Computed effects of mutations in a 93-residue minibinder against a bacterial DUF3795 domain-containing protein

The surface covered by the binder lies near the C-terminal end of the target, a DUF3795 domain-containing protein from Bacteria. It combines one face of a helix, a loop, a short strand and the start of the next helix. Nonpolar and aromatic side chains make up much of it, with acidic residues set among them.

Target sequence: MEILSRCGFRCDLCPAYNPNIKSFDDKKEVSEKWQKYFGFYLAPEKVGCDGCINNEAPLDTECRVRPCVNEKKLENCAYCEDFGCDKLKSRMNAFEEVISKFADIPERDYRIFLIPFNSKKHLMEIREHP

Starting binder sequence: GGSKEGSLKAIQKKRLKKAVEKKYGIKLSDKEFDEAFKEMKRLAKENGYEVIEVNPDIMMILRRDLKRLLKKAEKEYSPDDLVVKMIRAVLAQ

Computed backbone of the complex, before any changes:
Amino acid sequence: MEILSRCGFRCDLCPAYNPNIKSFDDKKEVSEKWQKYFGFYLAPEKVGCDGCINNEAPLDTECRVRPCVNEKKLENCAYCEDFGCDKLKSRMNAFEEVISKFADIPERDYRIFLIPFNSKKHLMEIREHP
Amino acid sequence: GGSKEGSLKAIQKKRLKKAVEKKYGIKLSDKEFDEAFKEMKRLAKENGYEVIEVNPDIMMILRRDLKRLLKKAEKEYSPDDLVVKMIRAVLAQ
């Protein structure tokens, strides 16, 4: 059951997605790992997201991609003629920046906290198999 | 081993070139290094190890697979070969 955000995050795999949270300890881990890998602190009690699709209050209130995709009436950035624009590049670059900063990444951390945000890969899979 | 801890080595081409040059006291052209970097990647794939290619300059591979690759490279190349030096430099981190 794949749930892809407008910018290519896998909400179904995201550790902050409410259905994926089983305890407060999960929220603590999201807070810790987001700070470690992305330099973004969110207090554990604020962790929890209903995804990008059909949600009036997404966790990232500063997102530039969602308004653009909605205005163009596209499902996500994979279908945009301006694929790779500045708005989308900031999302895609975050994943590569994390990988470039860390010489060693526990396989579990990669699977749980990094793969969901590999938007370039997720969107390119769609563009290559329309 | 019985290591329970799985770790991916993130290998950045430019950073590795500098590390090899410093570790062995040598200077490498970009062409020499690029050819050896591609050969290391090819050797890993030929041995069935998963190589995660983030972009042309960054790859990831399990630390345990890289250790196995080093043993194979030491059998197939001279100890002074650039491929062997590269793998050793990554594992020394």
């Amino acid at each position: 059951m794949e749930i892809l955000s407008r910018c290519g995050f896998r909400c179904d795999l995201c550790p902050a997605y409410n259905p994926n949270i089983k305890s407060f300890d999960d929220k603590k881990e999201v807070s810790e790992k987001w700070q470690k890998y992305f330099g973004f602190y969110l207090a554990p009690e604020k962790v929890g997201c209903d995804g990008c699709i059909n949600n009036e209050a997404p966790l990232d209130t500063e997102c530039r991609v969602r308004p653009c995709v909605n205005e163009k009436k596209l499902e996500n950035c994979a279908y945009c003629e301006d694929f790779g624009c500045d708005k989308l590049k900031s999302r895609m670059n975050a994943f590569e920046e994390v990988i470039s900063k860390f010489a060693d990444i526990p396989e579990r951390d990669y699977r749980i906290f990094l793969i969901p945000f590999n938007s370039k890969k997720h969107l390119m899979e769609i563009r290559e198999h329309p | 081993g019985g290591s329970k801890e799985g770790s991916l080595k993130a290998i950045q081409k430019k950073r590795l070139k500098k590390a090899v040059e410093k570790k062995y006291g040598i200077k490498l052209s970009d062409k020499e290094f690029d050819e050896a970097f591609k050969e290391m990647k090819r050797l890993a794939k030929e041995n069935g190890y998963e190589v995660i290619e983030v972009n042309p300059d960054i790859m990831m591979i399990l630390r345990r697979d890289l250790k196995r690759l080093l043993k194979k490279a030491e059998k197939e190349y001279s100890p002074d070969d650039l491929v062997v030096k590269m793998i050793r430099a990554v594992l020394a981190q």

On the target, the helical residues are Phe95, Glu96, Ile99 and Ser100, then Glu107 and Tyr110; Phe102 and Ala103 form the loop, and Asp104, Ile105 and Pro106 the strand. The binder meets them mainly with three strands. In the first, the backbones of Leu8 and Ala10 hydrogen-bond with target Ile105 and Ala103. The second contributes Ile52, Val54 and Asn55, and the third Ile58 and Met60. Binder Arg15, on a helix, reaches the backbone of target Ser100.

All structures and effects described here are computed: they come from a structure prediction model's judgement of the interface, and no experiment has confirmed them. Each variant is compared with the parent sequence, the best design so far, which is replaced only when a variant is predicted to bind better.

Variant 1. Bottom line on Ala10Lys with Met60Tyr: much poorer predicted binding. In the parent sequence, Ala10 lies against target Ala103 and shares a backbone hydrogen bond with it, while Met60 rests on target Ile99 and Tyr110. With both mutations the model no longer places the binder reliably, so no new contacts can be read. A charged lysine facing a mostly nonpolar patch is a plausible cause, but the pair does not separate the two effects. The parent sequence is unchanged.

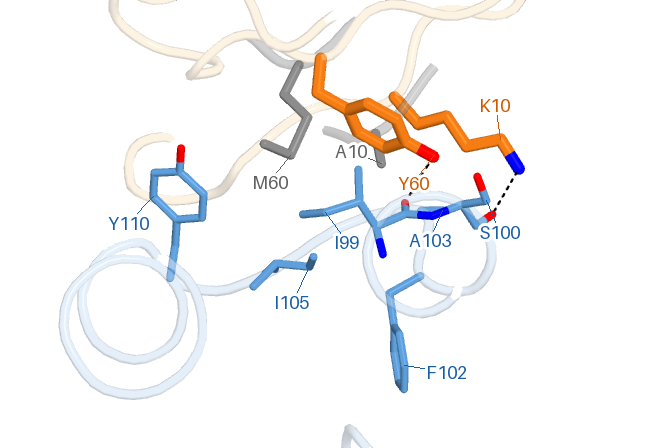
Close-up of Ala10Lys and Met60Tyr, with the old side chains in gray, the new ones in orange and target residues, including Ile99, Ala103 and Tyr110, in blue. Here and below, any dashes link polar atoms that lie close in one sampled model; the description keeps to bonds found in a majority of the models.

Variant 2. If Leu8Glu and Lys9Asp are made, the binder is predicted to bind the target far worse. Before the change, Leu8 covers target Tyr110 and its backbone hydrogen-bonds with Ile105; Lys9 forms a salt bridge with target Asp104. Afterwards, the predicted placement cannot be trusted. Both new side chains are acidic and would enter a region that already holds target Asp104 and Glu107, so charge repulsion probably contributes. The share of each mutation is unknown, and neither is kept.

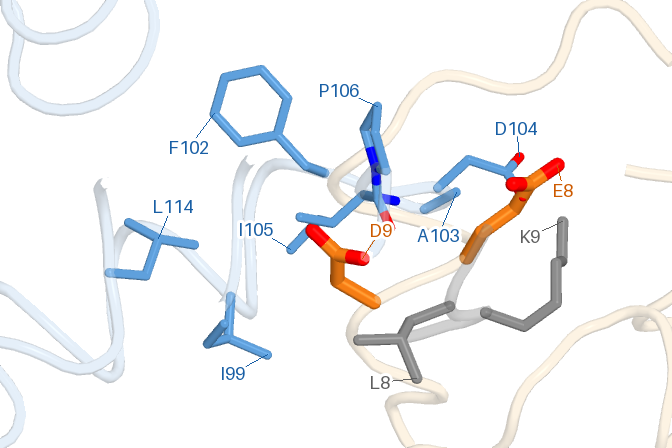
Close-up of Leu8Glu and Lys9Asp, laid onto the earlier design's pose, with target residues including Asp104, Ile105 and Pro106.

Variant 3. It is Ala10Gly with Arg15Lys whose predicted consequences for binding are reported here: binding worsens greatly. Ala10 offers a small nonpolar contact to target Ala103, and the Arg15 side chain hydrogen-bonds to the backbone of target Ser100. The variant yields no dependable pose. Glycine removes the side chain that touches Ala103, which may matter, whereas lysine at least preserves the positive charge at position 15. The contacts alone do not explain so large a loss, and the parent sequence stays.

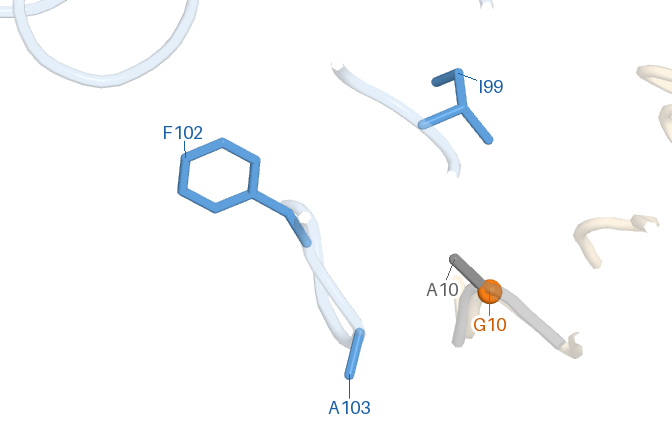
Close-up of Ala10Gly, with target residues Ile99, Phe102 and Ala103.

Variant 4. Bottom line on Glu35Lys: predicted binding essentially unaffected. Position 35 lies on the binder's second helix and has no steady contact with the target, either as glutamate or as lysine. The mutation reverses a charge, but apparently too far from the interface to matter. With no predicted gain, Glu35 is retained.

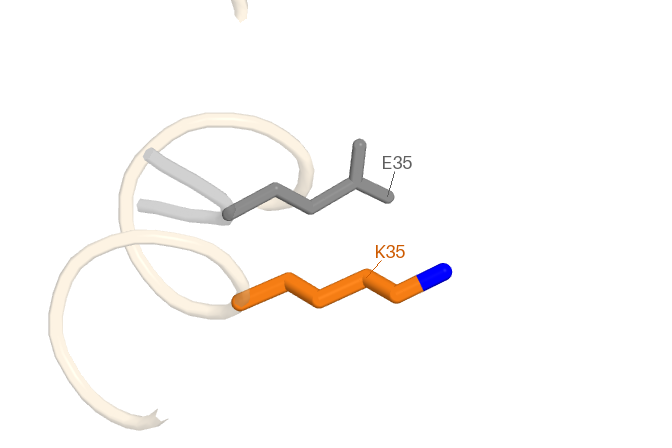
Close-up of Glu35Lys, where no target residue is close enough to be drawn.

Variant 5. If Glu5Asp and Ser7Tyr are made, the binder is predicted to bind the target better. Ser7 begins the first strand and makes only marginal contact with target residues Asp104 to Glu107. Tyr7 instead lies firmly against Asp104, Ile105 and Pro106. Position 5 has no steady target contact before or after. The larger aromatic side chain probably helps by covering more of the target strand, although the two mutations are not tested apart. Both enter the new parent sequence.

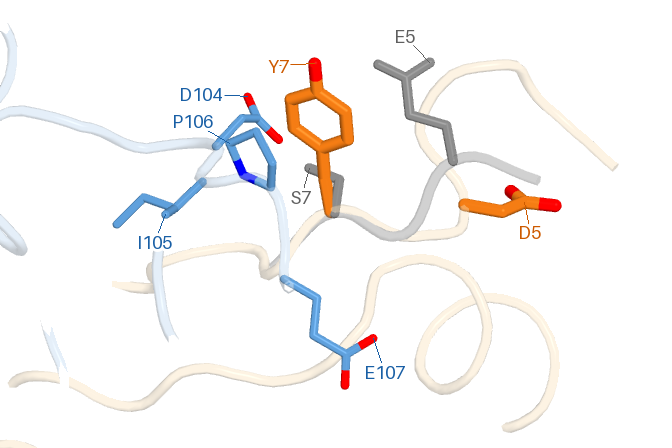
Close-up of Glu5Asp and Ser7Tyr, with target residues Asp104, Ile105, Pro106 and Glu107.

Variant 6. It is Gly6Asn with Ala10Lys whose predicted consequences for binding are reported here: binding worsens greatly. Gly6, in the loop before the first strand, shares a backbone hydrogen bond with target Glu107, and Ala10 pairs with and touches target Ala103. Neither set of contacts can be confirmed in the variant, whose pose is unreliable. Lys10 again brings charge towards nonpolar neighbours, a likely handicap, but Asn6 could be equally responsible. The parent sequence remains.

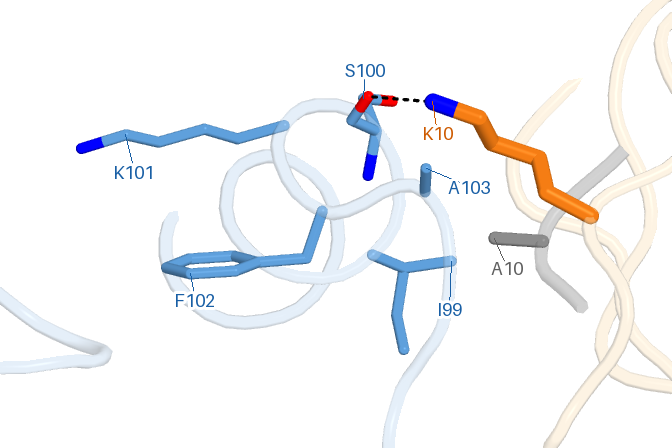
Close-up of Ala10Lys, with target residues including Ile99, Phe102 and Ala103.

Variant 7. Bottom line on Val54Lys with Met60Tyr: much poorer predicted binding. On the second strand, Val54 contacts target Phe95, Glu96 and Ile99; on the third, Met60 contacts Ile99 and Tyr110. The model finds no dependable arrangement once both are replaced. Lysine at position 54 puts a charge where a compact nonpolar side chain had met Phe95 and Ile99, which may be costly even with target Glu96 nearby. The effect of Tyr60 cannot be isolated, and neither mutation is carried forward.

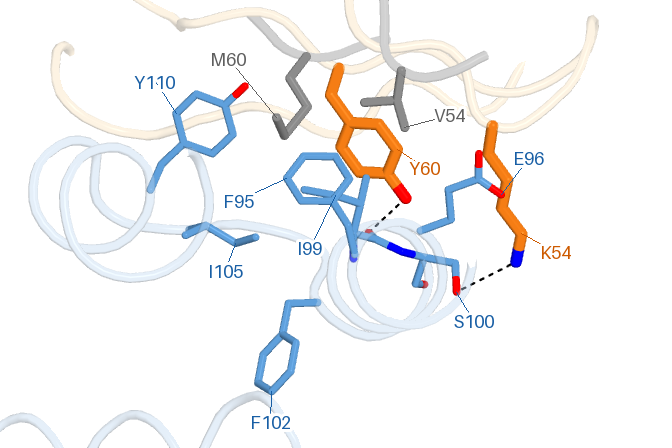
Close-up of Val54Lys and Met60Tyr, with target residues including Phe95, Glu96, Ile99 and Tyr110.

Variant 8. If Leu8Ile is made, the binder is predicted to bind the target worse. The backbone hydrogen bond with target Ile105 survives, as does the contact with Tyr110, and Ile8 also touches Glu107. The listed contacts therefore do not explain the loss. Leucine and isoleucine match in size and polarity but differ in branching, so side-chain shape may be what counts. Leu8 stays in the parent sequence.

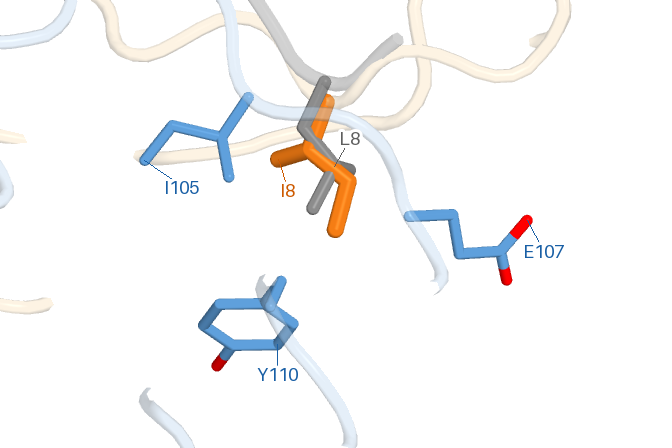
Close-up of Leu8Ile, with target residues Ile105, Glu107 and Tyr110.

Variant 9. It is Arg15Ala with Ile58Lys whose predicted consequences for binding are reported here: binding worsens greatly. In this parent sequence Arg15 only grazes target Ser100, while Ile58, on the third strand, rests against the same residue. After the change there is no trustworthy pose to compare. One mutation removes a positive charge and the other adds one in place of a nonpolar side chain; the latter may be the more disruptive, but the pair leaves this open. Arg15 and Ile58 are both retained.

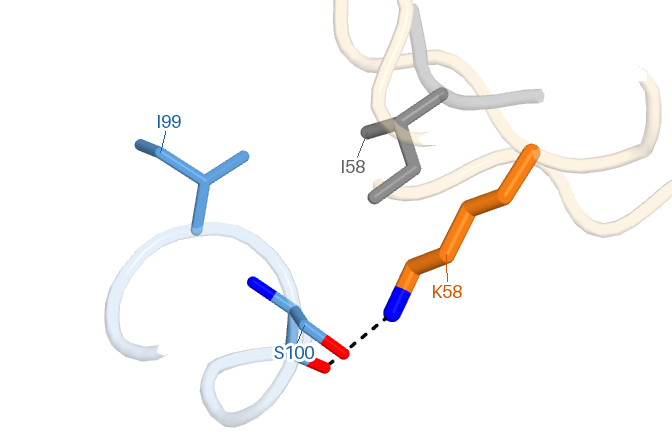
Close-up of Ile58Lys, with target residues Ile99 and Ser100.

Variant 10. Bottom line on Lys9Leu with Gln12Asp: improved predicted binding. Locally, contacts are lost. Lys9 gives up its salt bridge with target Asp104, leaving Leu9 only loosely near Ala103 and Asp104, and Gln12 gives up a side-chain hydrogen bond to the backbone of Ser100, leaving Asp12 at the margin. Elsewhere, however, binder Lys4 and Arg63 each gain a salt bridge with Asp104. These two new charge pairings may outweigh the one lost. The separate contributions are unresolved, and both mutations join the parent sequence.

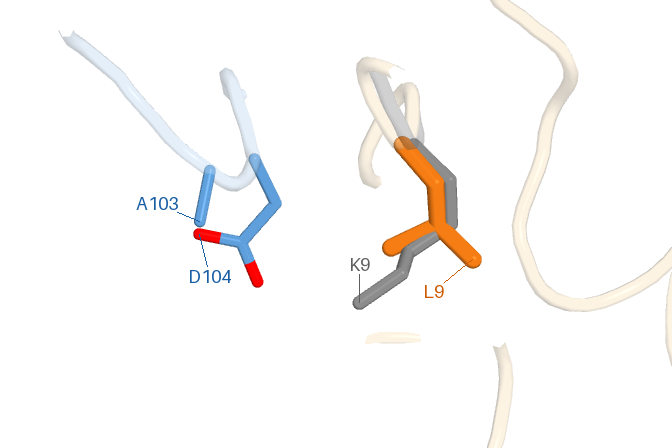
Close-up of Lys9Leu, with target residues Ala103 and Asp104.

Variant 11. If Ala10Ile is made, the binder is predicted to bind the target better. The backbone hydrogen bond with target Ala103 is kept, and the longer side chain now contacts Ile99, Phe102, Ala103, Asp104 and Ile105. Because this is a single mutation, the gain belongs to it. A larger nonpolar side chain probably suits the mostly nonpolar surroundings better than alanine does. Ile10 is carried forward.

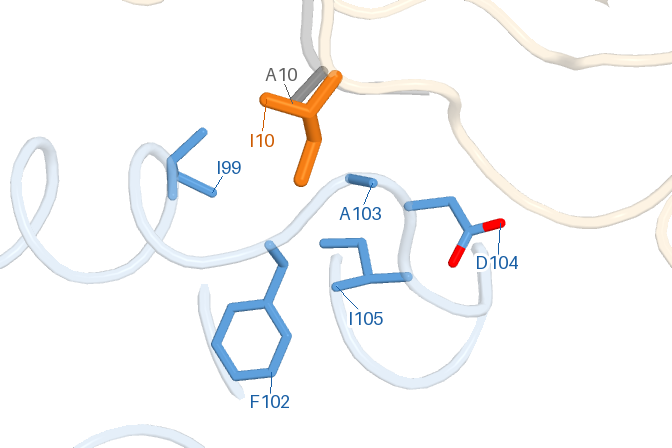
Close-up of Ala10Ile, with target residues Ile99, Phe102, Ala103, Asp104 and Ile105.

Variant 12. It is Tyr7Phe with Leu8Asn whose predicted consequences for binding are reported here: binding worsens. Phe7 keeps the contacts of Tyr7 with target Asp104, Ile105 and Pro106. Asn8 keeps the backbone hydrogen bond with Ile105 but loses the side-chain contacts with Glu107 and Tyr110. Binder Glu50 also no longer sits close to the like-charged Glu107, a change that should do no harm. The loss of nonpolar contact at position 8 is the likelier cause, though the pair is not separated. The parent sequence keeps Tyr7 and Leu8.

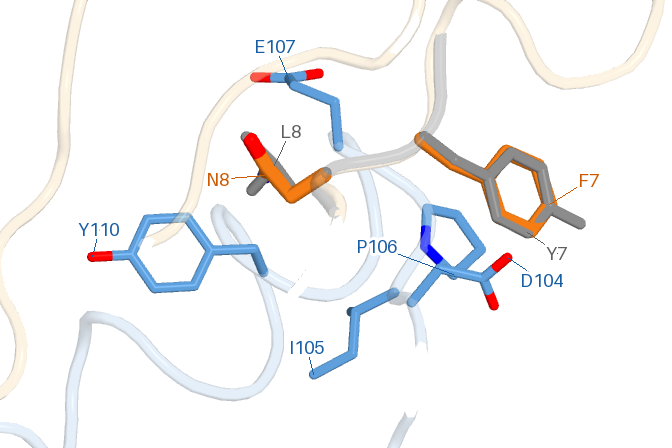
Close-up of Tyr7Phe and Leu8Asn, with target residues including Ile105, Pro106, Glu107 and Tyr110.

Variant 13. Bottom line on Leu9Ile: predicted binding essentially unaffected. Either side chain sits loosely near target Ala103 and Asp104. The two are equally nonpolar and alike in size, and with so little contact at stake, the difference in shape apparently has no consequence here. Leu9 remains.

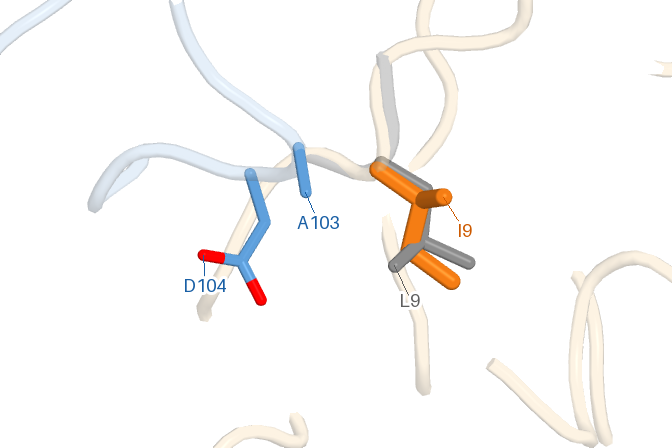
Close-up of Leu9Ile, with target residues Ala103 and Asp104.

Variant 14. If Ile52Trp and Leu62Phe are made, the binder is predicted to bind the target worse. Both positions keep their partners: residue 52 still contacts target Tyr110, and residue 62 still contacts Glu107. The losses fall elsewhere, in the Gly6 backbone hydrogen bond with Glu107 and the contact between Val54 and Glu96. Glu50 also moves away from Glu107. The bulkier aromatic side chains may shift their surroundings slightly, but which one matters is unknown. Ile52 and Leu62 are retained.

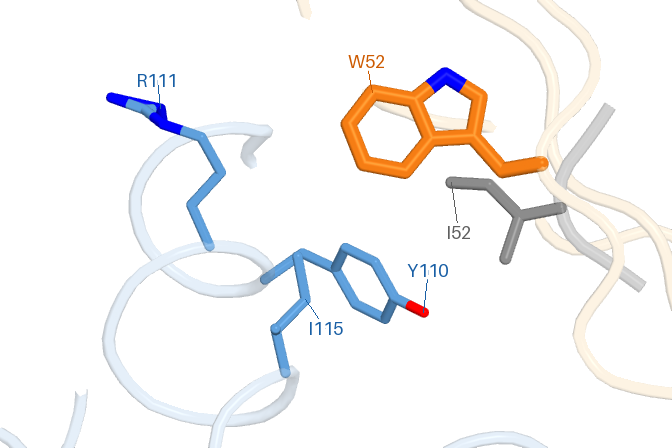
Close-up of Ile52Trp, with target residues Tyr110, Arg111 and Ile115.

Variant 15. It is Leu8His whose predicted consequences for binding are reported here: binding worsens. His8 preserves the backbone hydrogen bond with target Ile105 and still touches Glu107 and Tyr110. The only listed change is that Glu50 no longer lies close to Glu107, which would not be expected to weaken binding. The contacts thus leave the result unexplained; histidine's greater polarity may play a part. Leu8 stays.

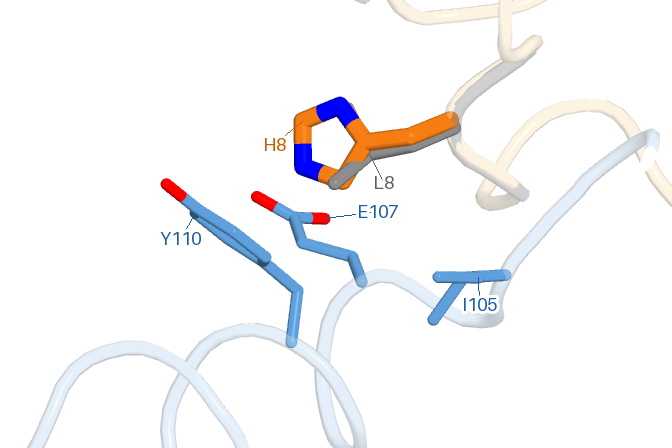
Close-up of Leu8His, with target residues Ile105, Glu107 and Tyr110.

Variant 16. Bottom line on Met60Gln: much poorer predicted binding. Met60 contacts target Ile99 and Tyr110, and with glutamine in its place the model cannot settle on a pose. The two side chains are similar in length, so the polar amide, poorly matched to a nonpolar contact, is the probable reason. As a single mutation, this ties the loss directly to position 60. The parent sequence is unchanged.

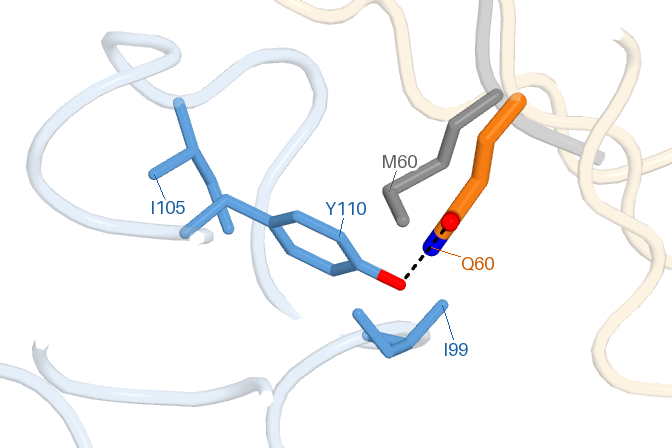
Close-up of Met60Gln, with target residues Ile99, Ile105 and Tyr110.

The best design overall is therefore the sequence reached with variant 11, which differs from the starting binder by Glu5Asp, Ser7Tyr, Lys9Leu, Ala10Ile and Gln12Asp. It is predicted to bind far better than the start, through a confidently modelled interface.

Final binder sequence: GGSKDGYLLIIDKKRLKKAVEKKYGIKLSDKEFDEAFKEMKRLAKENGYEVIEVNPDIMMILRRDLKRLLKKAEKEYSPDDLVVKMIRAVLAQ

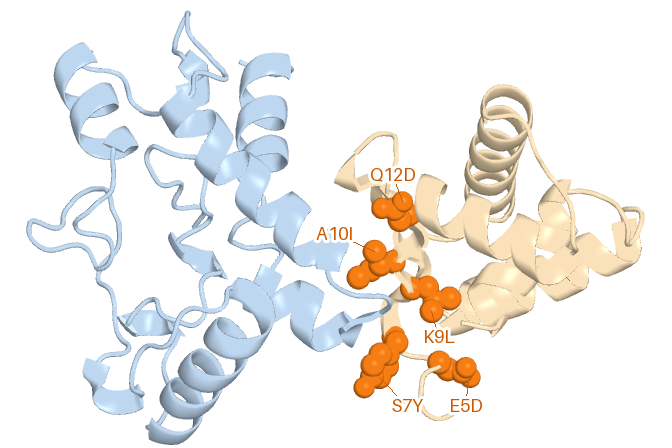
The whole final complex, with the target in pale blue, the binder in pale orange and the side chains that differ from the start as orange spheres.

Taken together, the predictions favor a binder whose first strand pairs with the target backbone at Ala103 and Ile105 while presenting nonpolar side chains. Position 10 carries the clearest lesson: isoleucine improves on alanine by itself, whereas glycine and lysine appear only in pairs that fare badly. Position 8 favors leucine; isoleucine and histidine are each worse alone, and glutamate and asparagine are worse in pairs. An aromatic residue at position 7 suits the target strand, with the caveat that tyrosine arrives alongside Asp5. Position 9 tolerates leucine or isoleucine equally.

On the other strands, Met60 should stay nonpolar, since glutamine alone is highly damaging. Ile52, Val54 and Ile58 are best kept as compact nonpolar residues, though their replacements are tested only in pairs. Target Asp104 is best answered by positive charge, here from Lys4 and Arg63. What to avoid is polar or charged side chains against Ile99 and Tyr110, and added acidic groups beside Asp104 and Glu107. Binder Glu50, already close to Glu107, is an untested place to look for relief.